Substitutions in an antibody Fv modelled against a lipocalin-like protein

The target was a lipocalin-like domain-containing protein from an unclassified Undibacterium.

Target sequence: MLALMVICPGYAFSLESAIKDKEQLLIGTWLKGLTAEIAALSADKLALYKSSSPLGEVVQYKADHSFVMYPPCGKKAEDLRKLGLSFIEGTWKINDAGDLVSEVSNKGKVFTQVSKIDWINEQLVLTIGKPGTGDRMGKYFGKFPPQCS

Starting Fv, with VH and VL each numbered sequentially: VH: EVQLQESGPSLVKPSQTLSLTCSVTGDSINIGEVSWIRKFPGNKLEYMGYINKIGFKEYHPSLKSRISITRDTSKNQYYLQLNSVTTEDTATYYCASESLEVWGAGTTVTVSS VL: DIVLTQSPATLSVTPGDSVSLSCRASQSIFLSLHWYQQKSHESPRLLIKYLDDLESGIPSRFSGSGSGTDFTLSINSVETEDFGMYFCQQDQNALQTFGGGTKLEIK

All structures and binding effects described here were predicted by computation, and none was measured.

Round 1. Changing VL glutamine 92 to asparagine, in CDR-L3, was computed to be favorable. Gln92 had only grazed target Gln113, and the shorter amide lay just as lightly against target Lys32 and Gln113. A few contacts elsewhere disappeared, so the contacts did not explain the gain. This variant became the parent, the best design so far and the basis for the next round.

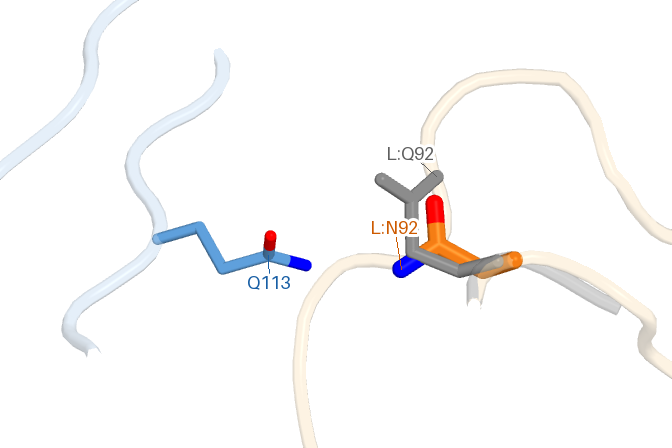
VL glutamine 92 to asparagine beside target Gln113, with the old side chain in gray, the new one in orange and target residues in blue. Dashes in these pictures mark polar contacts in a single prediction; the text counts only contacts that most of the models share.

Round 2. VH phenylalanine 56 to leucine (CDR-H2) was combined with VL phenylalanine 30 to tryptophan (CDR-L1), and the modelled interaction became much weaker. VH Leu56 traded target Gly33 for Ile38 and Tyr49. VL Phe30 had rested on target Ile88, Val104, Asn106 and Phe111. Tryptophan gave up Ile88 and Asn106, reaching Ser102 and hydrogen bonding to Gln113 instead. The larger ring may have fitted this strand surface poorly. The parent was kept.

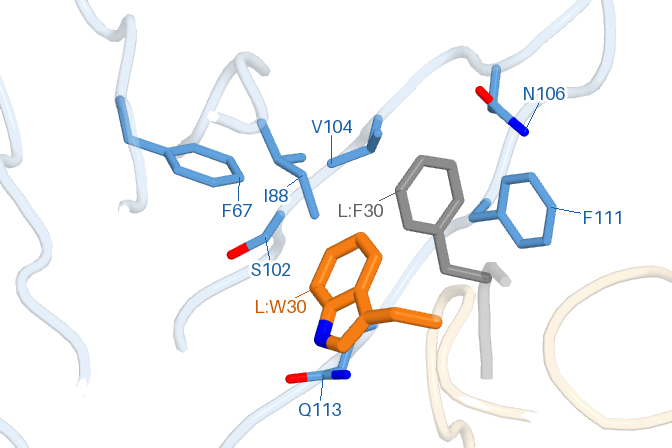
VL phenylalanine 30 to tryptophan among target Ile88, Ser102, Val104, Asn106, Phe111 and Gln113.

Round 3. With VL phenylalanine 30 to arginine and VL asparagine 93 to leucine (CDR-L3), the design was far inferior by the score. No reliable bound arrangement emerged. VL Asn93 had merely brushed target Lys32 and Asp135, so the likelier cause was replacing the well-seated VL Phe30 with a charge on a largely nonpolar patch. Neither change was retained.

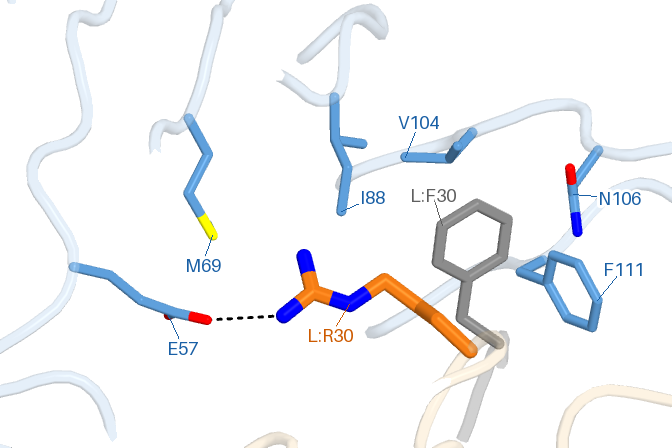
VL phenylalanine 30 to arginine near target Ile88, Val104, Asn106 and Phe111.

Round 4. The pairing of VL tyrosine 50 to arginine (CDR-L2) with VL asparagine 92 to proline underperformed badly in silico. The Fv could not be placed with confidence. VL Tyr50 had lain along a target helix, against Asp79, Leu80 and Leu83, where a flexible cation would be a poor stand-in for a ring. Proline might also have distorted CDR-L3. Both were discarded.

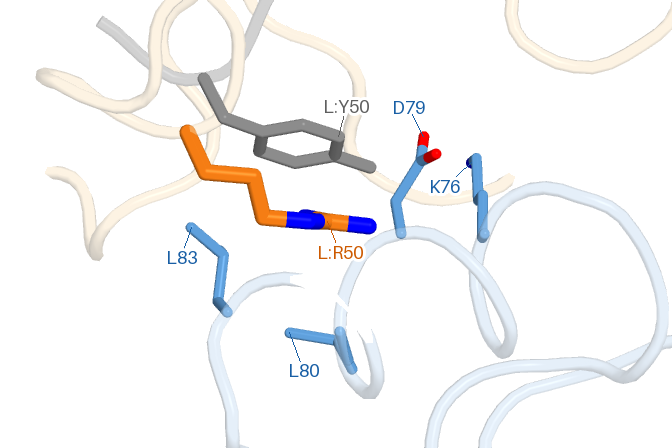
VL tyrosine 50 to arginine beside target Lys76, Asp79, Leu80 and Leu83.

Round 5. VH phenylalanine 56 to leucine, together with VL alanine 94 to tryptophan (CDR-L3), left the score essentially unchanged. VH Leu56 kept target Gly33 and added Ile38. VL Trp94 preserved the main-chain hydrogen bond to target Asp135, leaned on Thr133 and bonded to its backbone, though other contacts were lost. The parent stayed, and the tolerance of leucine here cast suspicion on the tryptophan of round 2.

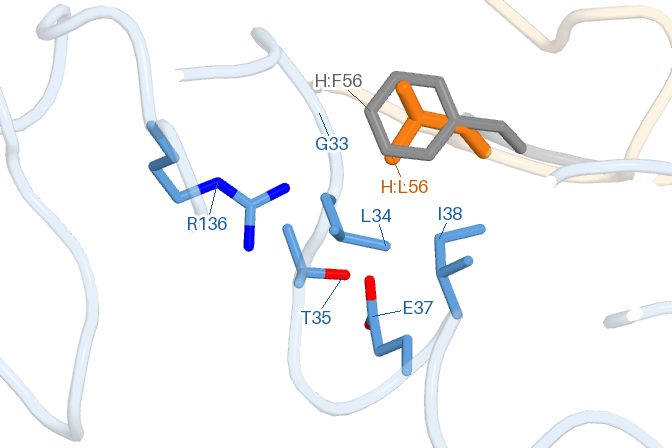
VH phenylalanine 56 to leucine near target Gly33, Thr35, Glu37 and Ile38.

Round 6. On its own, VL phenylalanine 30 to tryptophan was computed to be highly unfavorable. The complex lost any dependable geometry, and the substitution was rejected. This change was enough to account for round 2. An aromatic ring was not sufficient in itself, and the site around target Val104 and Phe111 appeared to select for size and shape.

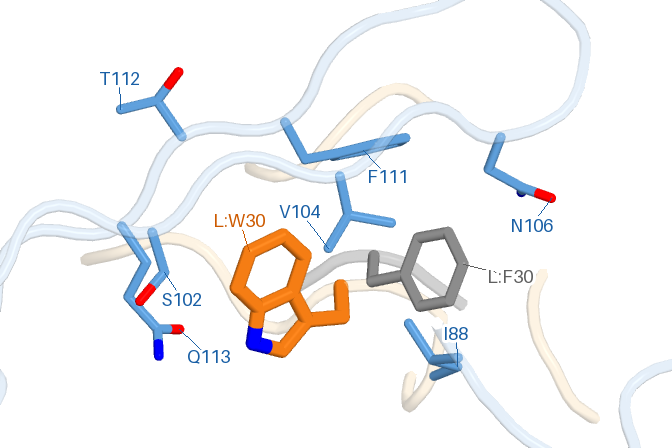
VL phenylalanine 30 to tryptophan near target Ile88, Val104, Phe111 and Gln113.

Round 7. When VH serine 99 to lysine (CDR-H3) accompanied VL aspartate 91 to leucine (CDR-L3), the modelled interaction weakened sharply. No trustworthy binding mode remained. VL Asp91 had formed a salt bridge with target Lys76, and VH Ser99 had sat at the fringe of Lys75 and Lys76. Removing an acid and adding a base both plausibly clashed with these lysines. The parent stood.

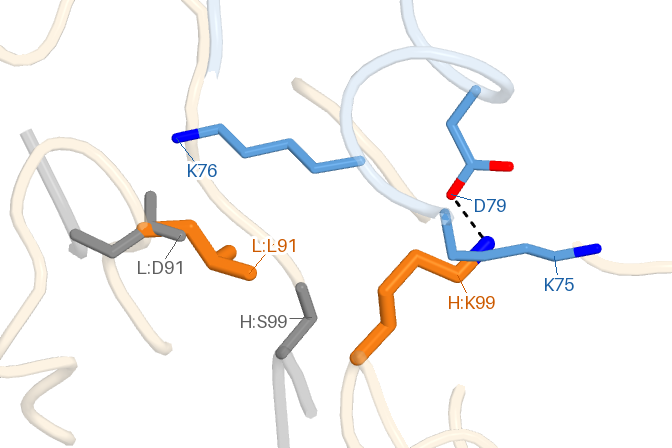
VH serine 99 to lysine and VL aspartate 91 to leucine beside target Lys75, Lys76 and Asp79.

Round 8. Shortening VH glutamate 101 to aspartate, in CDR-H3, gave a design inferior by the score. The salt bridge to target Lys75 survived, but neither the new residue nor VH Glu98 nestled against that lysine as before. The extra methylene of glutamate had probably supplied useful packing along with the charge, and Glu101 was kept.

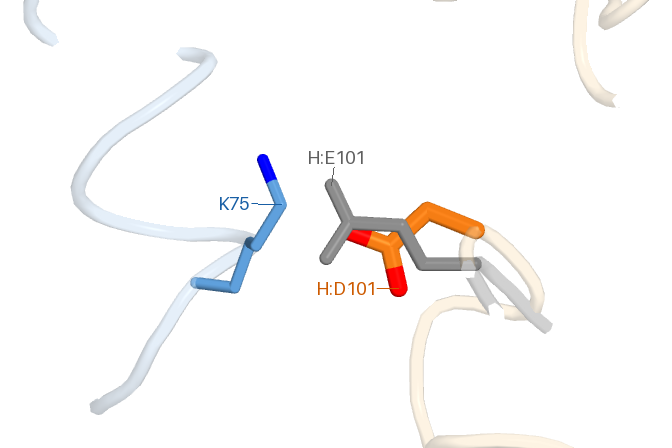
VH glutamate 101 to aspartate beside target Lys75.

Round 9. A variant carrying VL leucine 31 to threonine (CDR-L1) and VL aspartate 53 to valine (CDR-L2) underperformed the parent in silico. Leu31 had skimmed target Leu85 and Asn106, whereas threonine settled against Asn106 and Phe111. VL Val53 still met target Leu83. The local contacts offered no clear reason for the decline, although the salt bridge from VH Glu101 to target Lys75 disappeared. The pair was dropped.

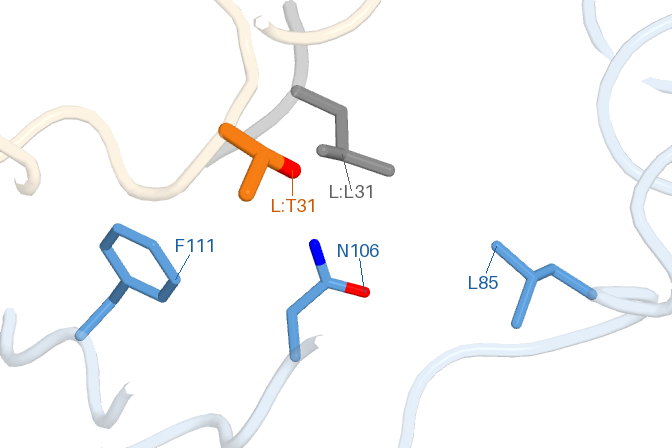
VL leucine 31 to threonine near target Leu85, Asn106 and Phe111.

Round 10. VL lysine 49 to glutamine, in the framework, and VL aspartate 91 to serine were together computed to be strongly unfavorable. The predicted placement became uncertain. Glutamine removed a positive charge near target Lys75, but the pair also sacrificed the salt bridges from VL Lys49 to target Asp79 and from VL Asp91 to target Lys76. Charge pairing along this helix seemed important, and the parent was retained.

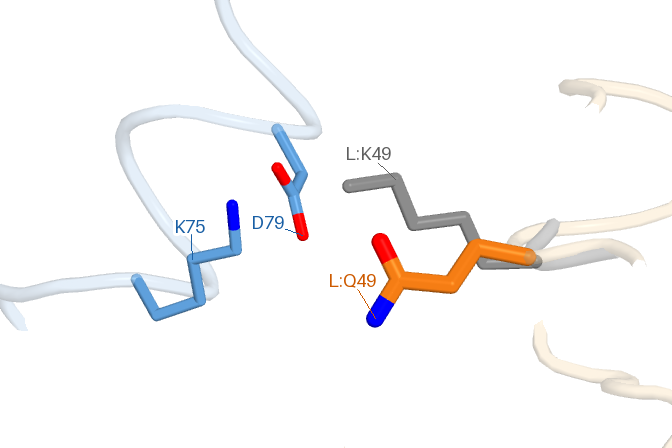
VL lysine 49 to glutamine near target Lys75 and Asp79, with the variant superimposed on the parent's pose.

Round 11. Combining VH glycine 55 to alanine (CDR-H2) with VL tyrosine 50 to phenylalanine weakened the modelled interaction. VH position 55 made no lasting target contact in either form. VL Phe50 held target Asp79, Leu80 and Leu83 and added Lys76, so these contacts did not account for the loss. The missing hydroxyl or a less flexible CDR-H2 could have been responsible. Neither change went forward.

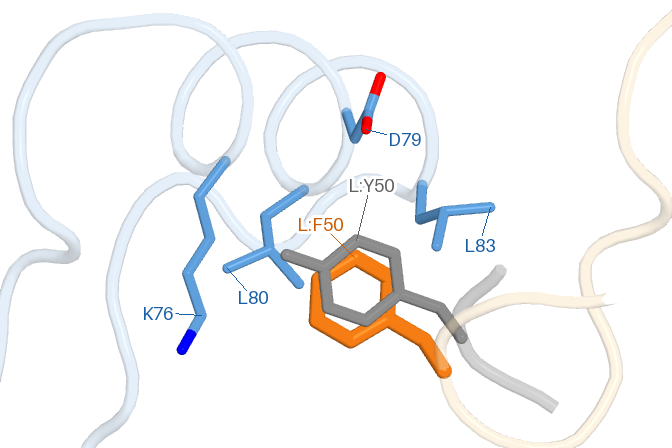
VL tyrosine 50 to phenylalanine beside target Lys76, Asp79, Leu80 and Leu83.

Round 12. The design with VH serine 99 to glycine and VL serine 32 to phenylalanine (CDR-L1) outperformed the parent in silico. Glycine gave up only glancing contact with target Lys75 and Lys76. VL Ser32 had made no steady contact, but phenylalanine reached target Lys76, Leu80 and Ile88. Filling this space between helix and strand was the likely benefit, though it was not tested alone. Both substitutions entered the new parent.

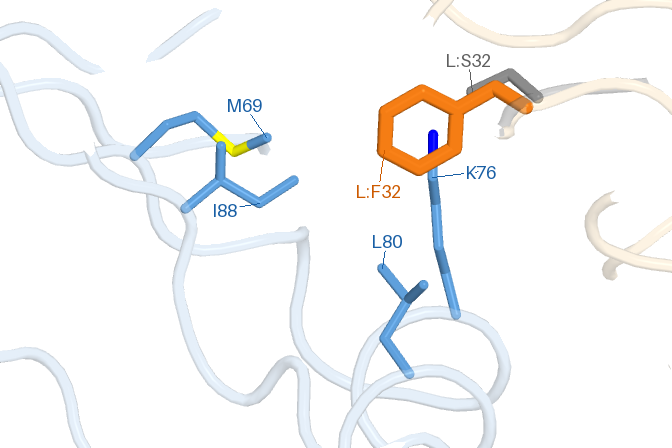
VL serine 32 to phenylalanine among target Met69, Lys76, Leu80 and Ile88.

Round 13. As a single substitution, VL tyrosine 50 to arginine was far inferior by the score. As in round 4, no credible complex was predicted, this time without any proline. Arginine might have paired with target Asp79, but it presumably covered Leu80 and Leu83 poorly and brought a like charge toward Lys76. Tyrosine remained.

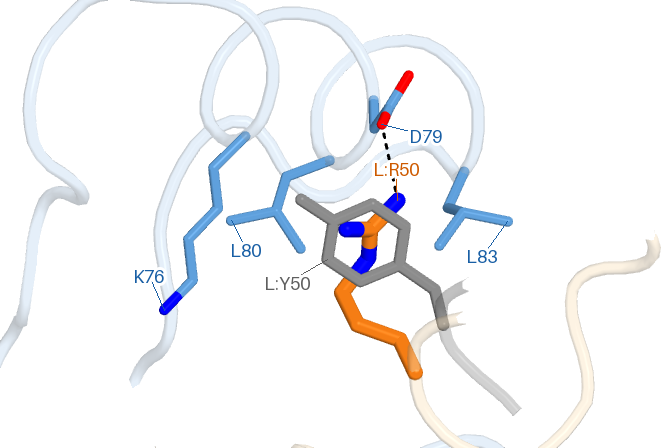
VL tyrosine 50 to arginine near target Lys76, Asp79, Leu80 and Leu83.

Round 14. VL phenylalanine 32 to leucine and VL asparagine 92 to leucine made the modelled interaction far weaker. Leu32 lost target Ile88 and hardly reached Lys76 and Leu80, suggesting that a smaller hydrophobic group could not span the gap. In this parent VL Asn92 had hydrogen bonded to target Gln113, which a leucine side chain could not do. Either loss could have mattered, and both changes were set aside.

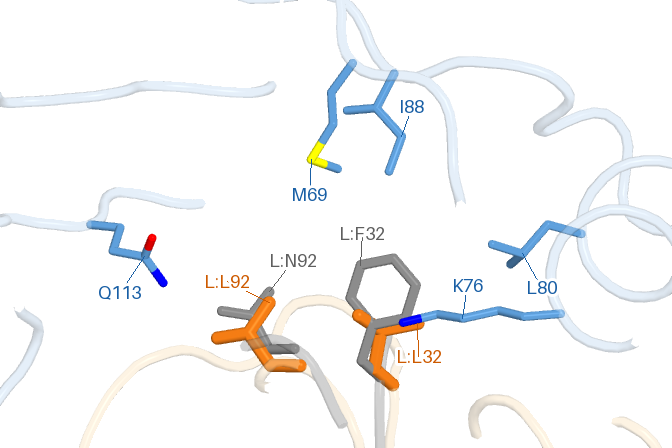
VL phenylalanine 32 to leucine and asparagine 92 to leucine near target Lys76, Leu80, Ile88 and Gln113.

Round 15. Introducing VH phenylalanine 56 to lysine with VL serine 28 to valine (CDR-L1) was computed to be very unfavorable. VH Lys56 kept target Gly33 and Ile38 and exchanged Thr35 for Tyr49, bringing a charge into fairly nonpolar surroundings. VL Val28 touched target Phe111 but lacked the main-chain hydrogen bond that Ser28 had made to Gln113. The two effects could not be separated, and the parent was unchanged.

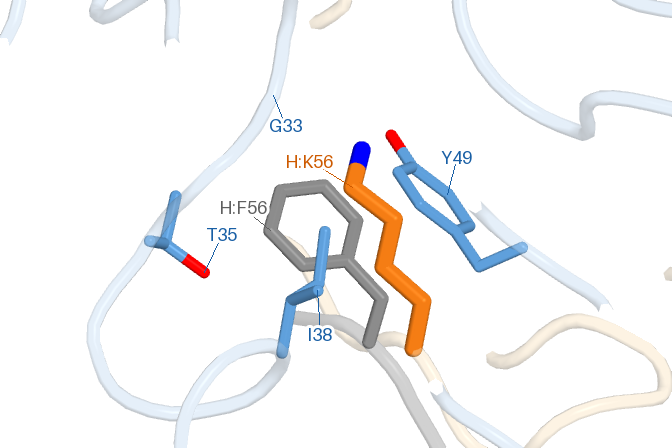
VH phenylalanine 56 to lysine near target Gly33, Thr35, Ile38 and Tyr49.

Round 16. With VH glutamate 101 to aspartate and VL leucine 31 to phenylalanine, the design was superior by the score. Leu31 had rested only on target Leu85, whereas the ring extended across Leu85, Ile88, Asn106 and Phe111. VH Asp101 kept the salt bridge to target Lys75 and no longer crowded the like charge of Asp79. Since aspartate alone had been unfavorable in an earlier parent, phenylalanine probably drove the gain. Both were carried forward.

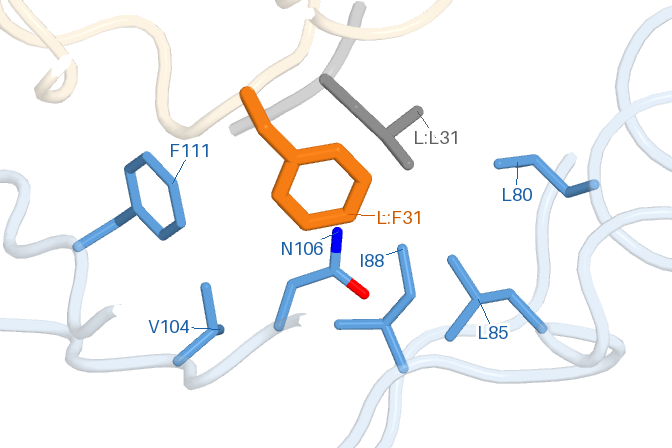
VL leucine 31 to phenylalanine among target Leu85, Ile88, Asn106 and Phe111.

Round 17. VL phenylalanine 31 to aspartate, paired with VL asparagine 93 to tyrosine, underperformed by a wide margin in silico. Asp31 reduced a broad, mostly nonpolar contact to a hydrogen bond with target Asn106. VL Tyr93 improved on the light touch of asparagine, lying against target Thr127, Ile128 and Asp135 and bonding to the Ile128 backbone. These additions apparently could not repay the loss of the ring, and the parent was kept.

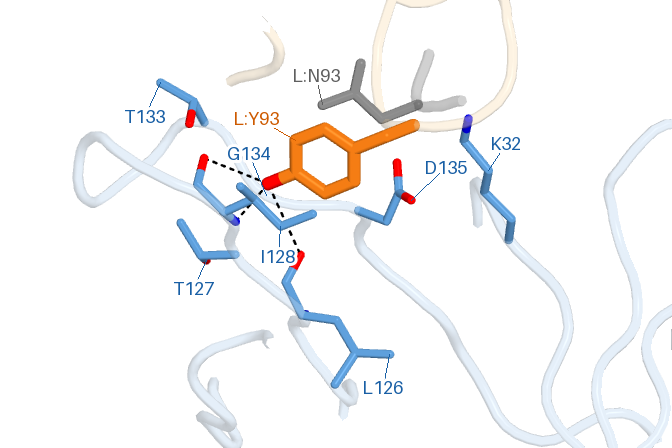
VL asparagine 93 to tyrosine near target Thr127, Ile128 and Asp135.

The best design was that of round 16, with VH Gly99 and Asp101 and VL Phe31, Phe32 and Asn92. It was far superior to the starting Fv by the score, and its interface was predicted with confidence.

Final sequences: VH: EVQLQESGPSLVKPSQTLSLTCSVTGDSINIGEVSWIRKFPGNKLEYMGYINKIGFKEYHPSLKSRISITRDTSKNQYYLQLNSVTTEDTATYYCASEGLDVWGAGTTVTVSS VL: DIVLTQSPATLSVTPGDSVSLSCRASQSIFFFLHWYQQKSHESPRLLIKYLDDLESGIPSRFSGSGSGTDFTLSINSVETEDFGMYFCQQDNNALQTFGGGTKLEIK

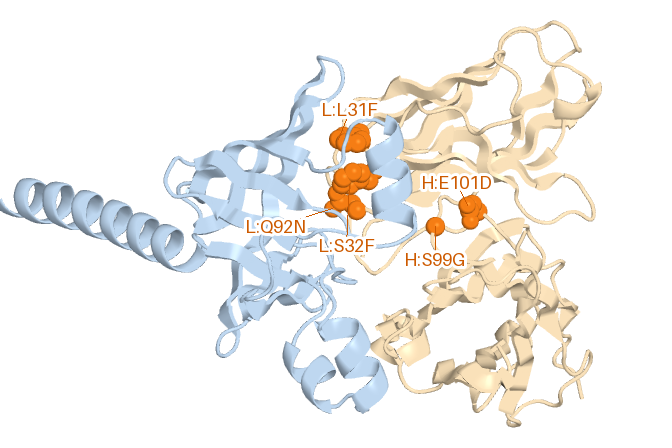
The whole final complex, with the target in pale blue, the Fv in pale orange and side chains that differ from the start as orange spheres.

Above all, the predictions favored phenylalanines at VL positions 30, 31 and 32, covering the target surface formed by Met69, Leu85, Ile88, Val104 and Phe111. They also favored VL Tyr50 against target Leu80 and Leu83, and a short amide at VL position 92 beside target Gln113. The target's charged helix was best matched by an acid at VH 101 for Lys75, an acid at VL 91 for Lys76 and a lysine at VL 49 for Asp79.

The clearest substitutions to avoid were tryptophan at VL 30 and arginine at VL 50, each highly unfavorable alone in the models. Evidence from paired substitutions also argued against charges at VL 30 or 31, a smaller side chain at VL 32, lysine at VH 56 or 99, and removal of the salt bridges along the helix.